The target was inosose dehydratase.

Target sequence: MNDEEWDLLTGGLNRLGRIAKEKGMVLTFHHHMGTVVQTEEEIDRFMASVDPELVFLLFDSGHLSFAGIDPEKVLRKYVDRVRHVHLKDLRKRVVEQSRNEKWSFLKGVREGTFTVPGDGDVDFAPIFKILEEADYRGWVVVEAEQDPAKANPLEYALKARKYIAKHTGL

Starting minibinder, 64 residues: FRDVRIAFRMPPESKATQLMDAGAPIIVFLELTRPDGSTIGLAITRDGDLLVIDGDEISRYRLN

Backbone model:
């Protein structure tokens, strides 16, 4: 995107964030892989360009890890501007295979790229510590997009709940 | 931790993932969180559309 396109995007989002605030809602930006704003440099530019009182960050550990970005680094930088959290764990072996075989994103999801916190390769301990030290308040969502034939949703939700309780007391 | 709430969303794939797999030209994804904690997904496309994702429904609006 060029500078004019960046200005139009961020200006529009500031307006949307103001409308959301007036209605008692919170607007968060989701750094989803496969979009224009997904790399660490792009995230940094986005966050510098939007109004910190109007447009906040949705922290997603899985998508950052998938993009090759250290989730701890990003969270430490922006934790005071985070208002929504997705705890998504990731299997590095599957990510490597998806890249080597040039799978679509959805194919990677179905092959087990993502899983619940504690079941993959993301180190959540520093993530939980940063959130606690910053006095984060709001939602923490476990969203593991998994093939239900390979990962029973109830079993995996219970596994994640136990992991989160053990490591956070929540 | 104070005032932290945990939710579980266990779909096989999210609507965002489905849009990406369909080749939608998405610039950015966003979420609006209502006071009750429910969320509405938003996607802005290169073509100047706003996609509103509410549960299983996707609505399209022209931005201008």
């Amino acid at each position: 995107m060029n500078d004019e396109e960046w200005d139009l995007l961020t200006g529009g989002l500031n307006r949307l964030g103001r409308i959301a605030k007036e209605k008692g809602m919170v607007l968060t930006f989701h750094h989803h892989m496969g979009t224009v704003v997904q790399t660490e440099e792009e995230i940094d530019r986005f966050m510098a360009s939007v109004d910190p009182e109007l447009v906040f960050l949705l922290f997603d550990s899985g998508h950052l890890s998938f993009a090759g970005i250290d989730p701890e680094k990003v969270l430490r930088k922006y934790v005071d501007r985070v208002r929504h959290v997705h705890l998504k764990d990731l299997r590095k072996r599957v990510v490597e295979q998806s890249r080597n075989e040039k799978w679509s994103f959805l194919k990677g999801v179905r092959e087990g790229t993502f899983t619940v916190p504690g079941d993959g390769d993301v180190d959540f301990a520093p993530i939980f510590k940063i959130l606690e030290e910053a006095d984060y308040r709001g939602w923490v969502v476990v969203e593991a997009e998994q093939d239900p034939a390979k990962a029973n949703p109830l079993e995996y939700a219970l596994k994640a709940r136990k992991y989160i309780a053990k490591h956070t007391g929540l | 931790f104070r005032d932290v709430r945990i939710a579980f969303r266990m779909p096989p794939e999210s609507k965002a993932t489905q849009l990406m797999d369909a080749g939608a030209p998405i610039i950015v994804f966003l979420e609006l969180t209502r006071p009750d904690g429910s969320t509405i997904g938003l996607a802005i496309t290169r073509d100047g559309d706003l996609l509103v994702i509410d549960g299983d429904e996707i609505s399209r609006y022209r931005l201008n």

Every structure and every effect on binding described here was predicted by computation, not measured.

## Step 1: A16D/M20A/I27P/E31I

Binder Ala16, Met20 and Ile27 lay against target His32, Gly34 and Val36, respectively, while binder Glu31 paired with target Thr28 and touched Leu58. Computed binding after the four swaps was about unaltered, so the starting design remained the parent, the best so far and the base for the next step.

The new Asp16 formed a salt bridge to target Lys88 and a hydrogen bond to His63, but sat near the target's acidic Asp60, Glu143 and Glu145. Binder Ile31 reached target His84. Repulsion around the aspartate may have offset the gains.

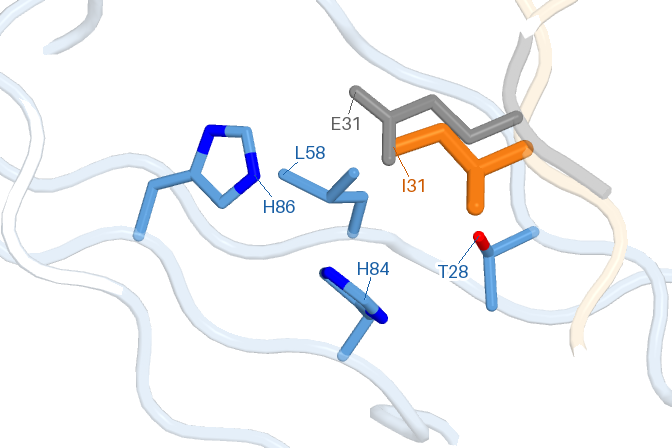
E31I near target Thr28, Leu58, His84 and His86, with the old side chain gray, the new one orange and target residues blue. Here and below, any dashes link polar atoms that lie close in one sampled model; a bond that most other predictions lack is treated as absent in the text.

## Step 2: F1M/E13L/I27L

Binder Phe1 rested among target Leu131, Glu132, Thr168 and Leu170. Binder Glu13 touched target Leu106 and formed a salt bridge with Arg110, and binder Ile27 paired with target Val36. With F1M/E13L/I27L, the design ranked above the parent in predicted binding, and it became the new parent.

The replacements kept the same partners, apart from the lost salt bridge, and binder Phe8 picked up target Ala160. These small changes did not explain the gain.

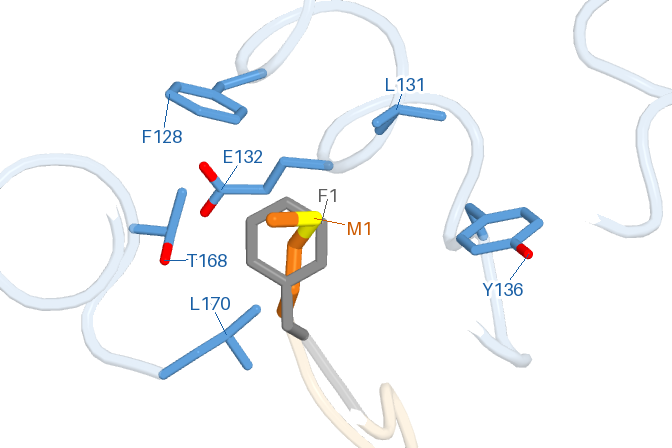
F1M among target Phe128, Leu131, Glu132, Tyr136, Thr168 and Leu170.

## Step 3: P11T/V28N/L30T

Binder Pro11 only grazed target residues 143–146. On the binder's second strand, Val28 touched target Phe29, and Leu30 lay against target Leu13, Leu27 and Thr28. With P11T/V28N/L30T, the binder was expected to bind less tightly, and the swaps were dropped.

Binder Thr11 gained hydrogen bonds to target Glu143, but the shorter Thr30 no longer reached target Leu13, and binder Asn28 placed an amide beside target Leu9 and Phe29. Polar groups give up favorable contact with water when buried against such residues, a plausible cost here.

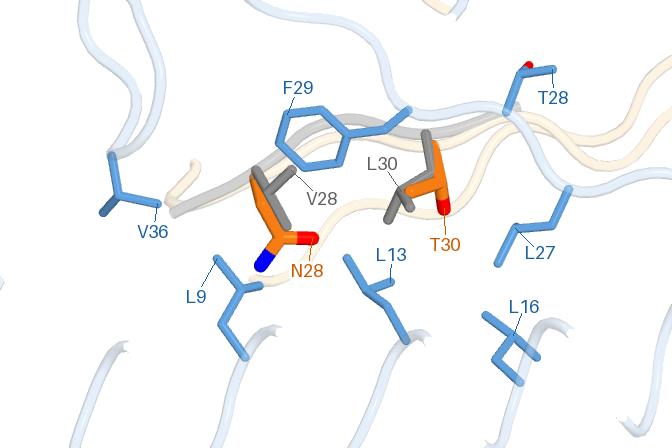
L30T and V28N with target Leu9, Leu13, Leu27, Thr28 and Phe29.

## Step 4: P11S/T33D

Binder Pro11 skimmed the target, while Thr33 shared backbone hydrogen bonding with target Val26. In the P11S/T33D variant, the predicted bond with the target was about as strong as in the parent, which was retained.

Binder Ser11 also made little contact. Binder Asp33 kept the pairing and hydrogen-bonded to target His84, perhaps balancing small packing losses at target Thr28 and Glu145.

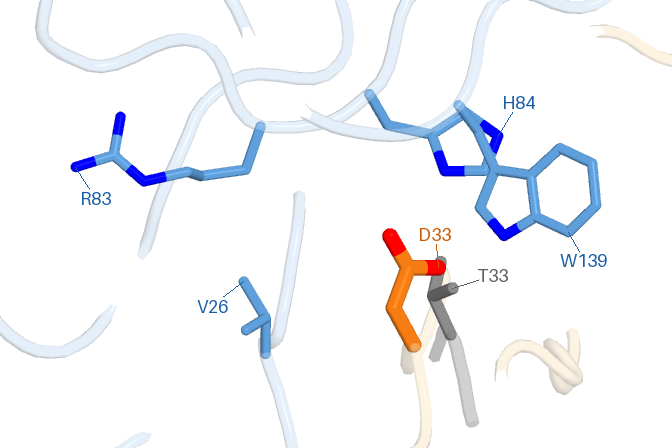
T33D beside target Val26, Arg83, His84 and Trp139.

## Step 5: V28F/T33V

Binder Val28 reached only target Phe29, and binder Thr33 held target Val26 through its backbone. The V28F/T33V variant was predicted to bind more strongly, and it was carried forward.

The new Phe28 ring spread across target Trp6, Leu9, Leu13, Val36, Val37 and Phe46. Binder Val33 kept its pairing and, along with binder Thr39, met target His84. Filling a hydrophobic pocket that valine was too short to occupy seemed the likeliest reason, although neither swap was tested alone.

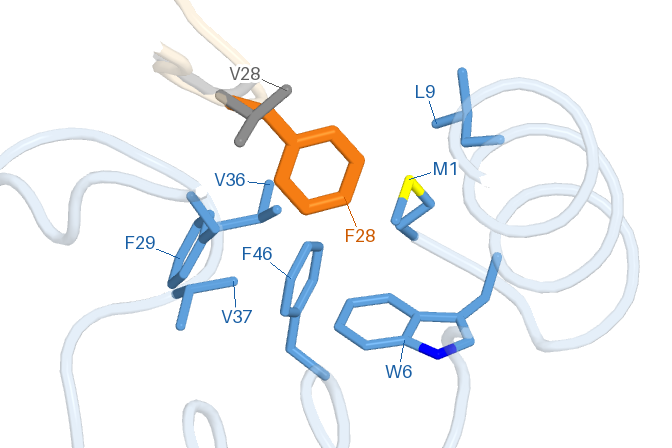
V28F among target Trp6, Leu9, Phe29, Val36, Val37 and Phe46.

## Step 6: F28L/L32F/L42K

Binder Phe28 occupied that pocket, Leu32 lay on target Met25 and Leu27, and binder Leu42 brushed target Leu16 and Leu27. When F28L/L32F/L42K was introduced, the modelled complex was far weaker, and the parent stood.

Binder Leu28 touched only target Leu13 and Phe29. Binder Phe32 added target Ala20, while Lys42 of the binder found no lasting partner. Partly emptying the pocket probably hurt, though extra bulk at position 32 or a charge near the hydrophobic face could have contributed.

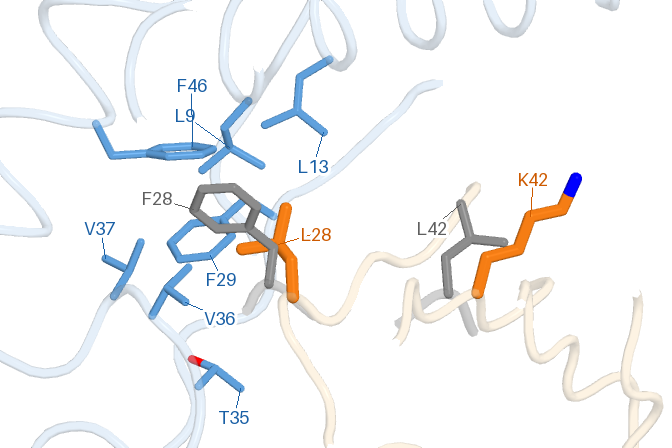
F28L and L42K with target Leu9, Leu13, Phe29, Val36, Val37 and Phe46.

## Step 7: A7I/F29E/T39Q

Binder Ala7 paired with target Val140 and Val142 and touched Trp139. Binder Phe29 paired with target His30 and leaned on His32 and Thr35, and binder Thr39 met target His84. Computed for A7I/F29E/T39Q: much weaker binding to the target. The swaps were discarded.

Both strand pairings survived, binder Ile7 added target Val141, and binder Gln39 hydrogen-bonded to target His84 and His86. Binder Glu29, however, touched only target His30, and the binder's loop at positions 10–14 lost contacts. Trading an interfacial ring for a carboxylate was a plausible but unisolated cause.

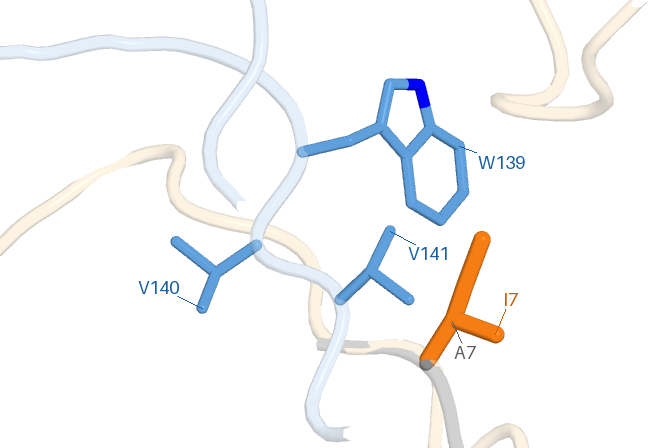
A7I beside target Trp139, Val140 and Val141.

## Step 8: R5K/P12M

Binder Arg5 paired with target Gly138 and Val140 and lay along Trp139, while binder Pro12 touched target Pro148. With R5K/P12M, the design was predicted to rank alongside the parent as a binder, and it was not adopted.

Lysine reproduced the arginine's contacts. Binder Met12 extended to target Arg110, Gln146 and Asp147, polar neighbors that perhaps offered methionine little. Binder Asp3 lost its backbone hydrogen bond to target Gly138.

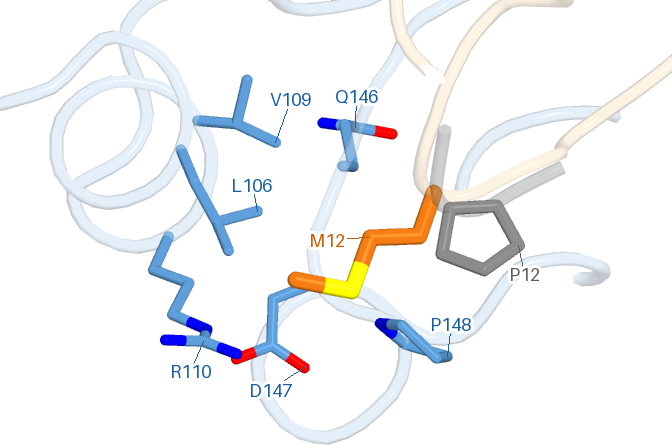
P12M near target Arg110, Gln146, Asp147 and Pro148.

## Step 9: F8L/L13F/E31K

Binder Phe8 sat against target Val142, Ala157, Ala160 and Arg161. Binder Leu13 touched target Leu106, and binder Glu31 engaged target Thr28 and Leu58. With F8L/L13F/E31K, the binder was expected to bind about as tightly, leaving the parent in place.

Binder Leu8 lost target Ala160, while binder Phe13 added target Val109, Arg110 and Asp147, possibly an even trade. Binder Lys31 preserved the glutamate's contacts despite the reversed charge, suggesting that this position worked largely through its backbone.

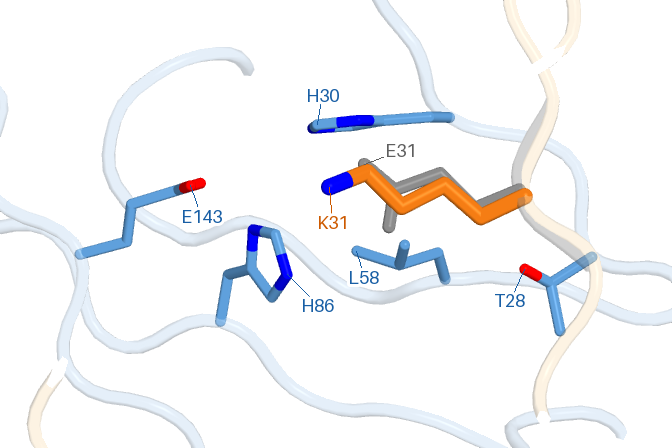
E31K with target Thr28, His30, Leu58, His86 and Glu143.

## Step 10: A7R/P12E/T17N/D21E

Binder Ala7 lay by target Trp139, and binder Pro12 by target Pro148. In the binder's helix, Thr17 touched target Phe105 and hydrogen-bonded to Glu145, whereas binder Asp21 had no stable contact. In the A7R/P12E/T17N/D21E variant, the predicted bond with the target was stronger than in the parent, and all four swaps were kept.

Binder Glu12 formed a salt bridge with target Arg110, despite lying near Asp147, and binder Glu21 hydrogen-bonded to the backbone of target Phe105. Binder Arg7 and Asn17 repeated their predecessors' contacts, while the unchanged Arg9 gained a salt bridge to target Glu143. Better charge pairing may have explained the joint gain.

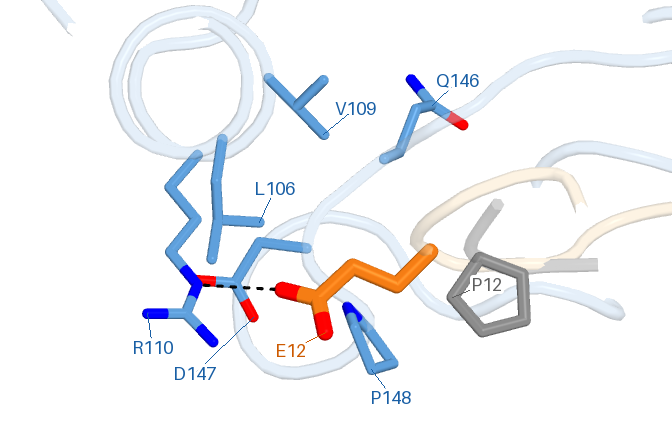
P12E near target Arg110, Gln146, Asp147 and Pro148.

## Step 11: M10F/S14D/S59R

Binder Met10 touched target Tyr156 and Ala157, binder Ser14 hydrogen-bonded to target Glu145, and binder Ser59 had no regular target partner. The M10F/S14D/S59R variant was predicted to bind more strongly and became the parent.

Binder Phe10 kept the methionine's neighbors and added target Val116, Ala144 and Pro153. Binder Asp14 hydrogen-bonded to target His32, though close to the acidic Glu143 and Glu145, and binder Arg9 extended its backbone pairing to target Ala144. The ring's fuller fit in a mostly nonpolar recess was a likely contributor, inseparable here from the other swaps.

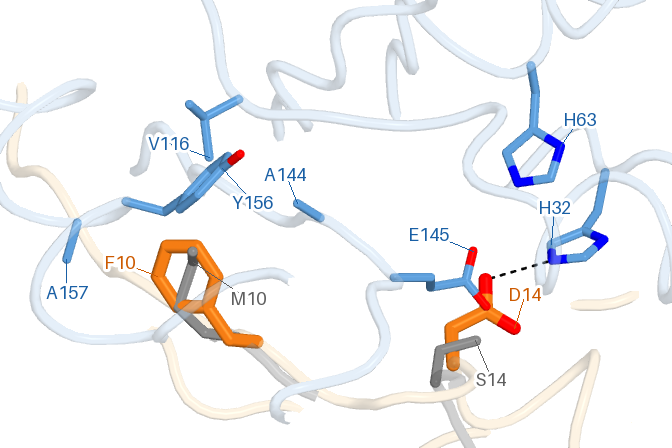
M10F and S14D with target His32, Val116, Ala144, Glu145, Tyr156 and Ala157.

## Step 12: D3E/M20Y/F29W

Binder Asp3 made a salt bridge to target Arg137 and a backbone hydrogen bond to Gly138. Binder Met20 touched target Gly34, and binder Phe29 lay along target His30. When D3E/M20Y/F29W was introduced, the predicted complex was far weaker, so the parent was kept.

Binder Glu3 lost both polar interactions, Tyr20 shifted to target His32 and Phe105, and binder Trp29 gained no partner. Backbone hydrogen bonds to target Ala144 and Gln146 also disappeared. The larger rings may have displaced the binder's loop, compounding the loss of the salt bridge.

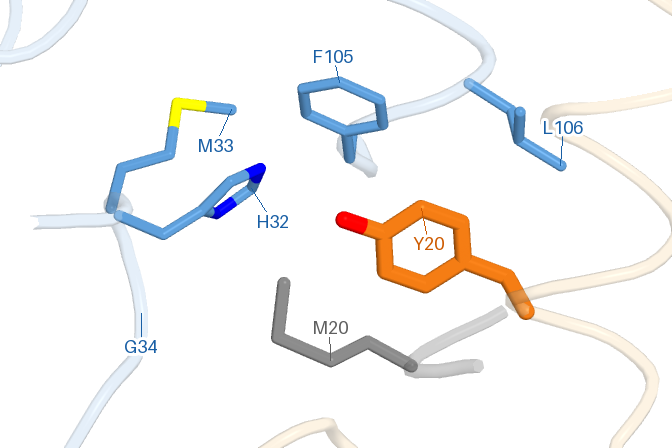
M20Y near target His32, Met33, Gly34, Phe105 and Leu106.

## Step 13: A24I/P25E/L51Y

Binder Ala24, Pro25 and Leu51 all lacked persistent contact with the target. Computed binding for A24I/P25E/L51Y was essentially unaltered, and the parent stayed.

Of the new side chains, only Glu25 even grazed the target, at Val36. Binder Ile26 gained backbone pairing with that residue, while binder Asp14 and Asn17 lost hydrogen bonds to target Glu145. These indirect effects may have cancelled.

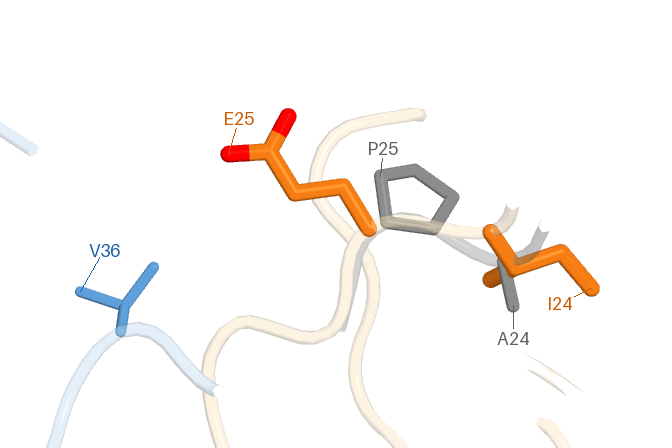
P25E and A24I with target Val36.

## Step 14: K15P/A24I/P25E

Neither Lys15, at the start of the binder's helix, nor its loop residues Ala24 and Pro25 held on to the target. With K15P/A24I/P25E, the design ranked above the parent in computed binding, and it was carried forward.

None of the new residues engaged the target, so contacts did not explain the gain. Comparison with step 13 pointed toward Pro15, which could stiffen the helix's first turn, but L51Y might instead have masked a benefit of the shared swaps.

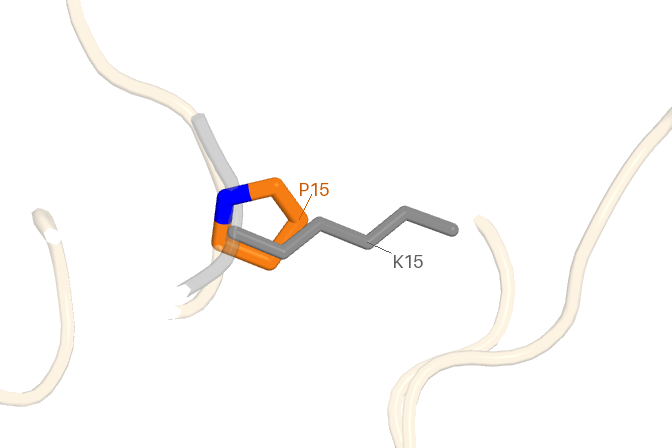
K15P, with no target residue close enough to be drawn.

## Step 15: R5E/M20E/E31I

Binder Arg5 lay along target Trp139, binder Met20 touched target Gly34, and binder Glu31 engaged target Thr28 and Leu58. With R5E/M20E/E31I, the binder was expected to bind less tightly, and the swaps were dropped.

Binder Glu5 and Ile31 preserved the earlier contacts, while Glu20 moved to target Leu106. Binder Asp3 and Ile6 lost their holds on target Gly138 and Val140, respectively. Since E31I had appeared in a neutral variant in step 1, the added glutamates were the likelier suspects, perhaps by loosening the first strand and removing methionine's nonpolar contact.

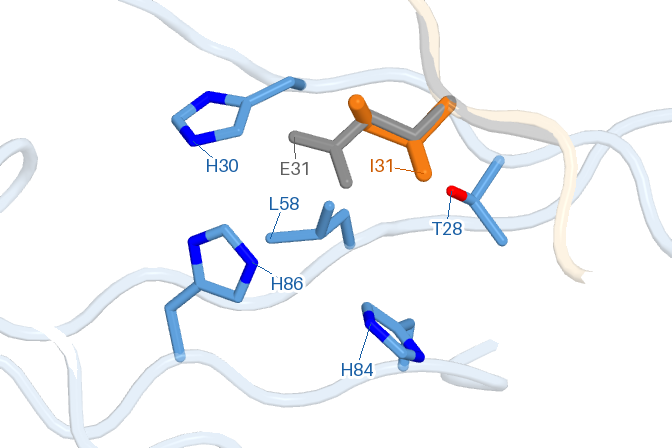
E31I with target Thr28, His30, Leu58, His84 and His86.

## Step 16: D3W/L30H

Binder Asp3 engaged target Arg137 and Gly138, and binder Leu30 nestled against target Leu13, Leu27, Thr28 and Phe29. In the D3W/L30H variant, the modelled bond with the target was weaker than in the parent, which was retained.

Binder Trp3 still touched target Arg137, but the salt bridge and the pairing with target Gly138 were gone. Binder His30 kept leucine's neighbors and added target Phe46, yet put a polar ring in a hydrophobic site. Either swap could have been costly, consistent with steps 3 and 12.

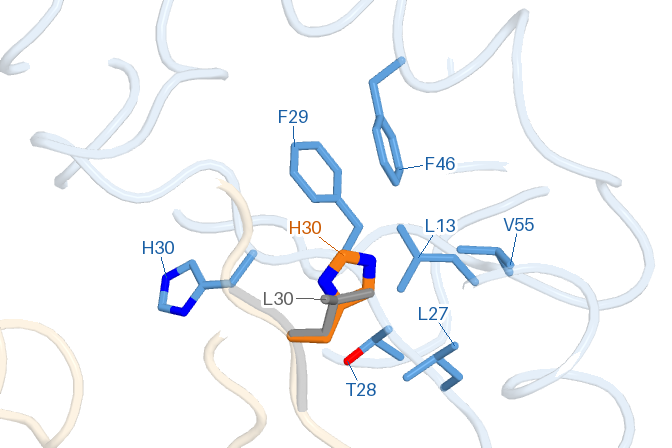
L30H among target Leu13, Leu27, Thr28, Phe29 and Phe46.

## The resulting design

The best design overall came from step 14. It carried F1M/E13L/I27L, V28F/T33V, A7R/P12E/T17N/D21E, M10F/S14D/S59R and K15P/A24I/P25E. It was predicted to bind far better than the starting design, with a confidently modelled interface.

Final sequence: MRDVRIRFRFPELDPANQLMEAGIEILFFLELVRPDGSTIGLAITRDGDLLVIDGDEIRRYRLN

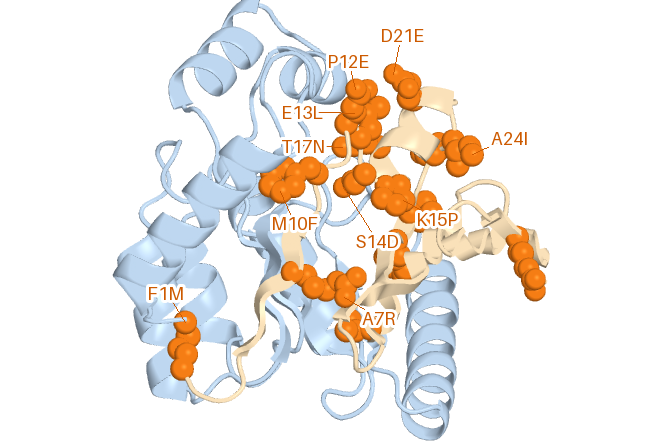
The whole final complex, with the target pale blue, the binder pale orange and side chains that differ from the start as orange spheres.

## What the predictions favored

The predictions favored a binder anchored by two backbone-paired strands: its residues 3–9 along target Gly138 to Ala144, and its residues 27–33 along target Val26 to His30 and at Val36. Binder positions 7 and 31 kept this pairing with quite different side chains.

Large nonpolar side chains appeared most useful where the target offered a hydrophobic recess. Binder Phe28 filled the pocket around target Trp6, Leu9 and Phe46, and binder Phe10 the one between target Val116 and Tyr156. Binder Leu30 and Leu32 covered the surface around target Leu27.

Favored charges had nearby partners: binder Asp3 with target Arg137, binder Arg9 with target Glu143, and a binder glutamate with target Arg110, a role that passed from Glu12 to Glu21 in the final model. Proline at binder position 15 may have helped indirectly.

The predictions argued against small or polar residues at binder position 28, polar ones at 30, and replacing binder Asp3 or Phe29. Because swaps always came in groups, each of these preferences remained an inference, and added contacts alone did not reliably improve predicted binding.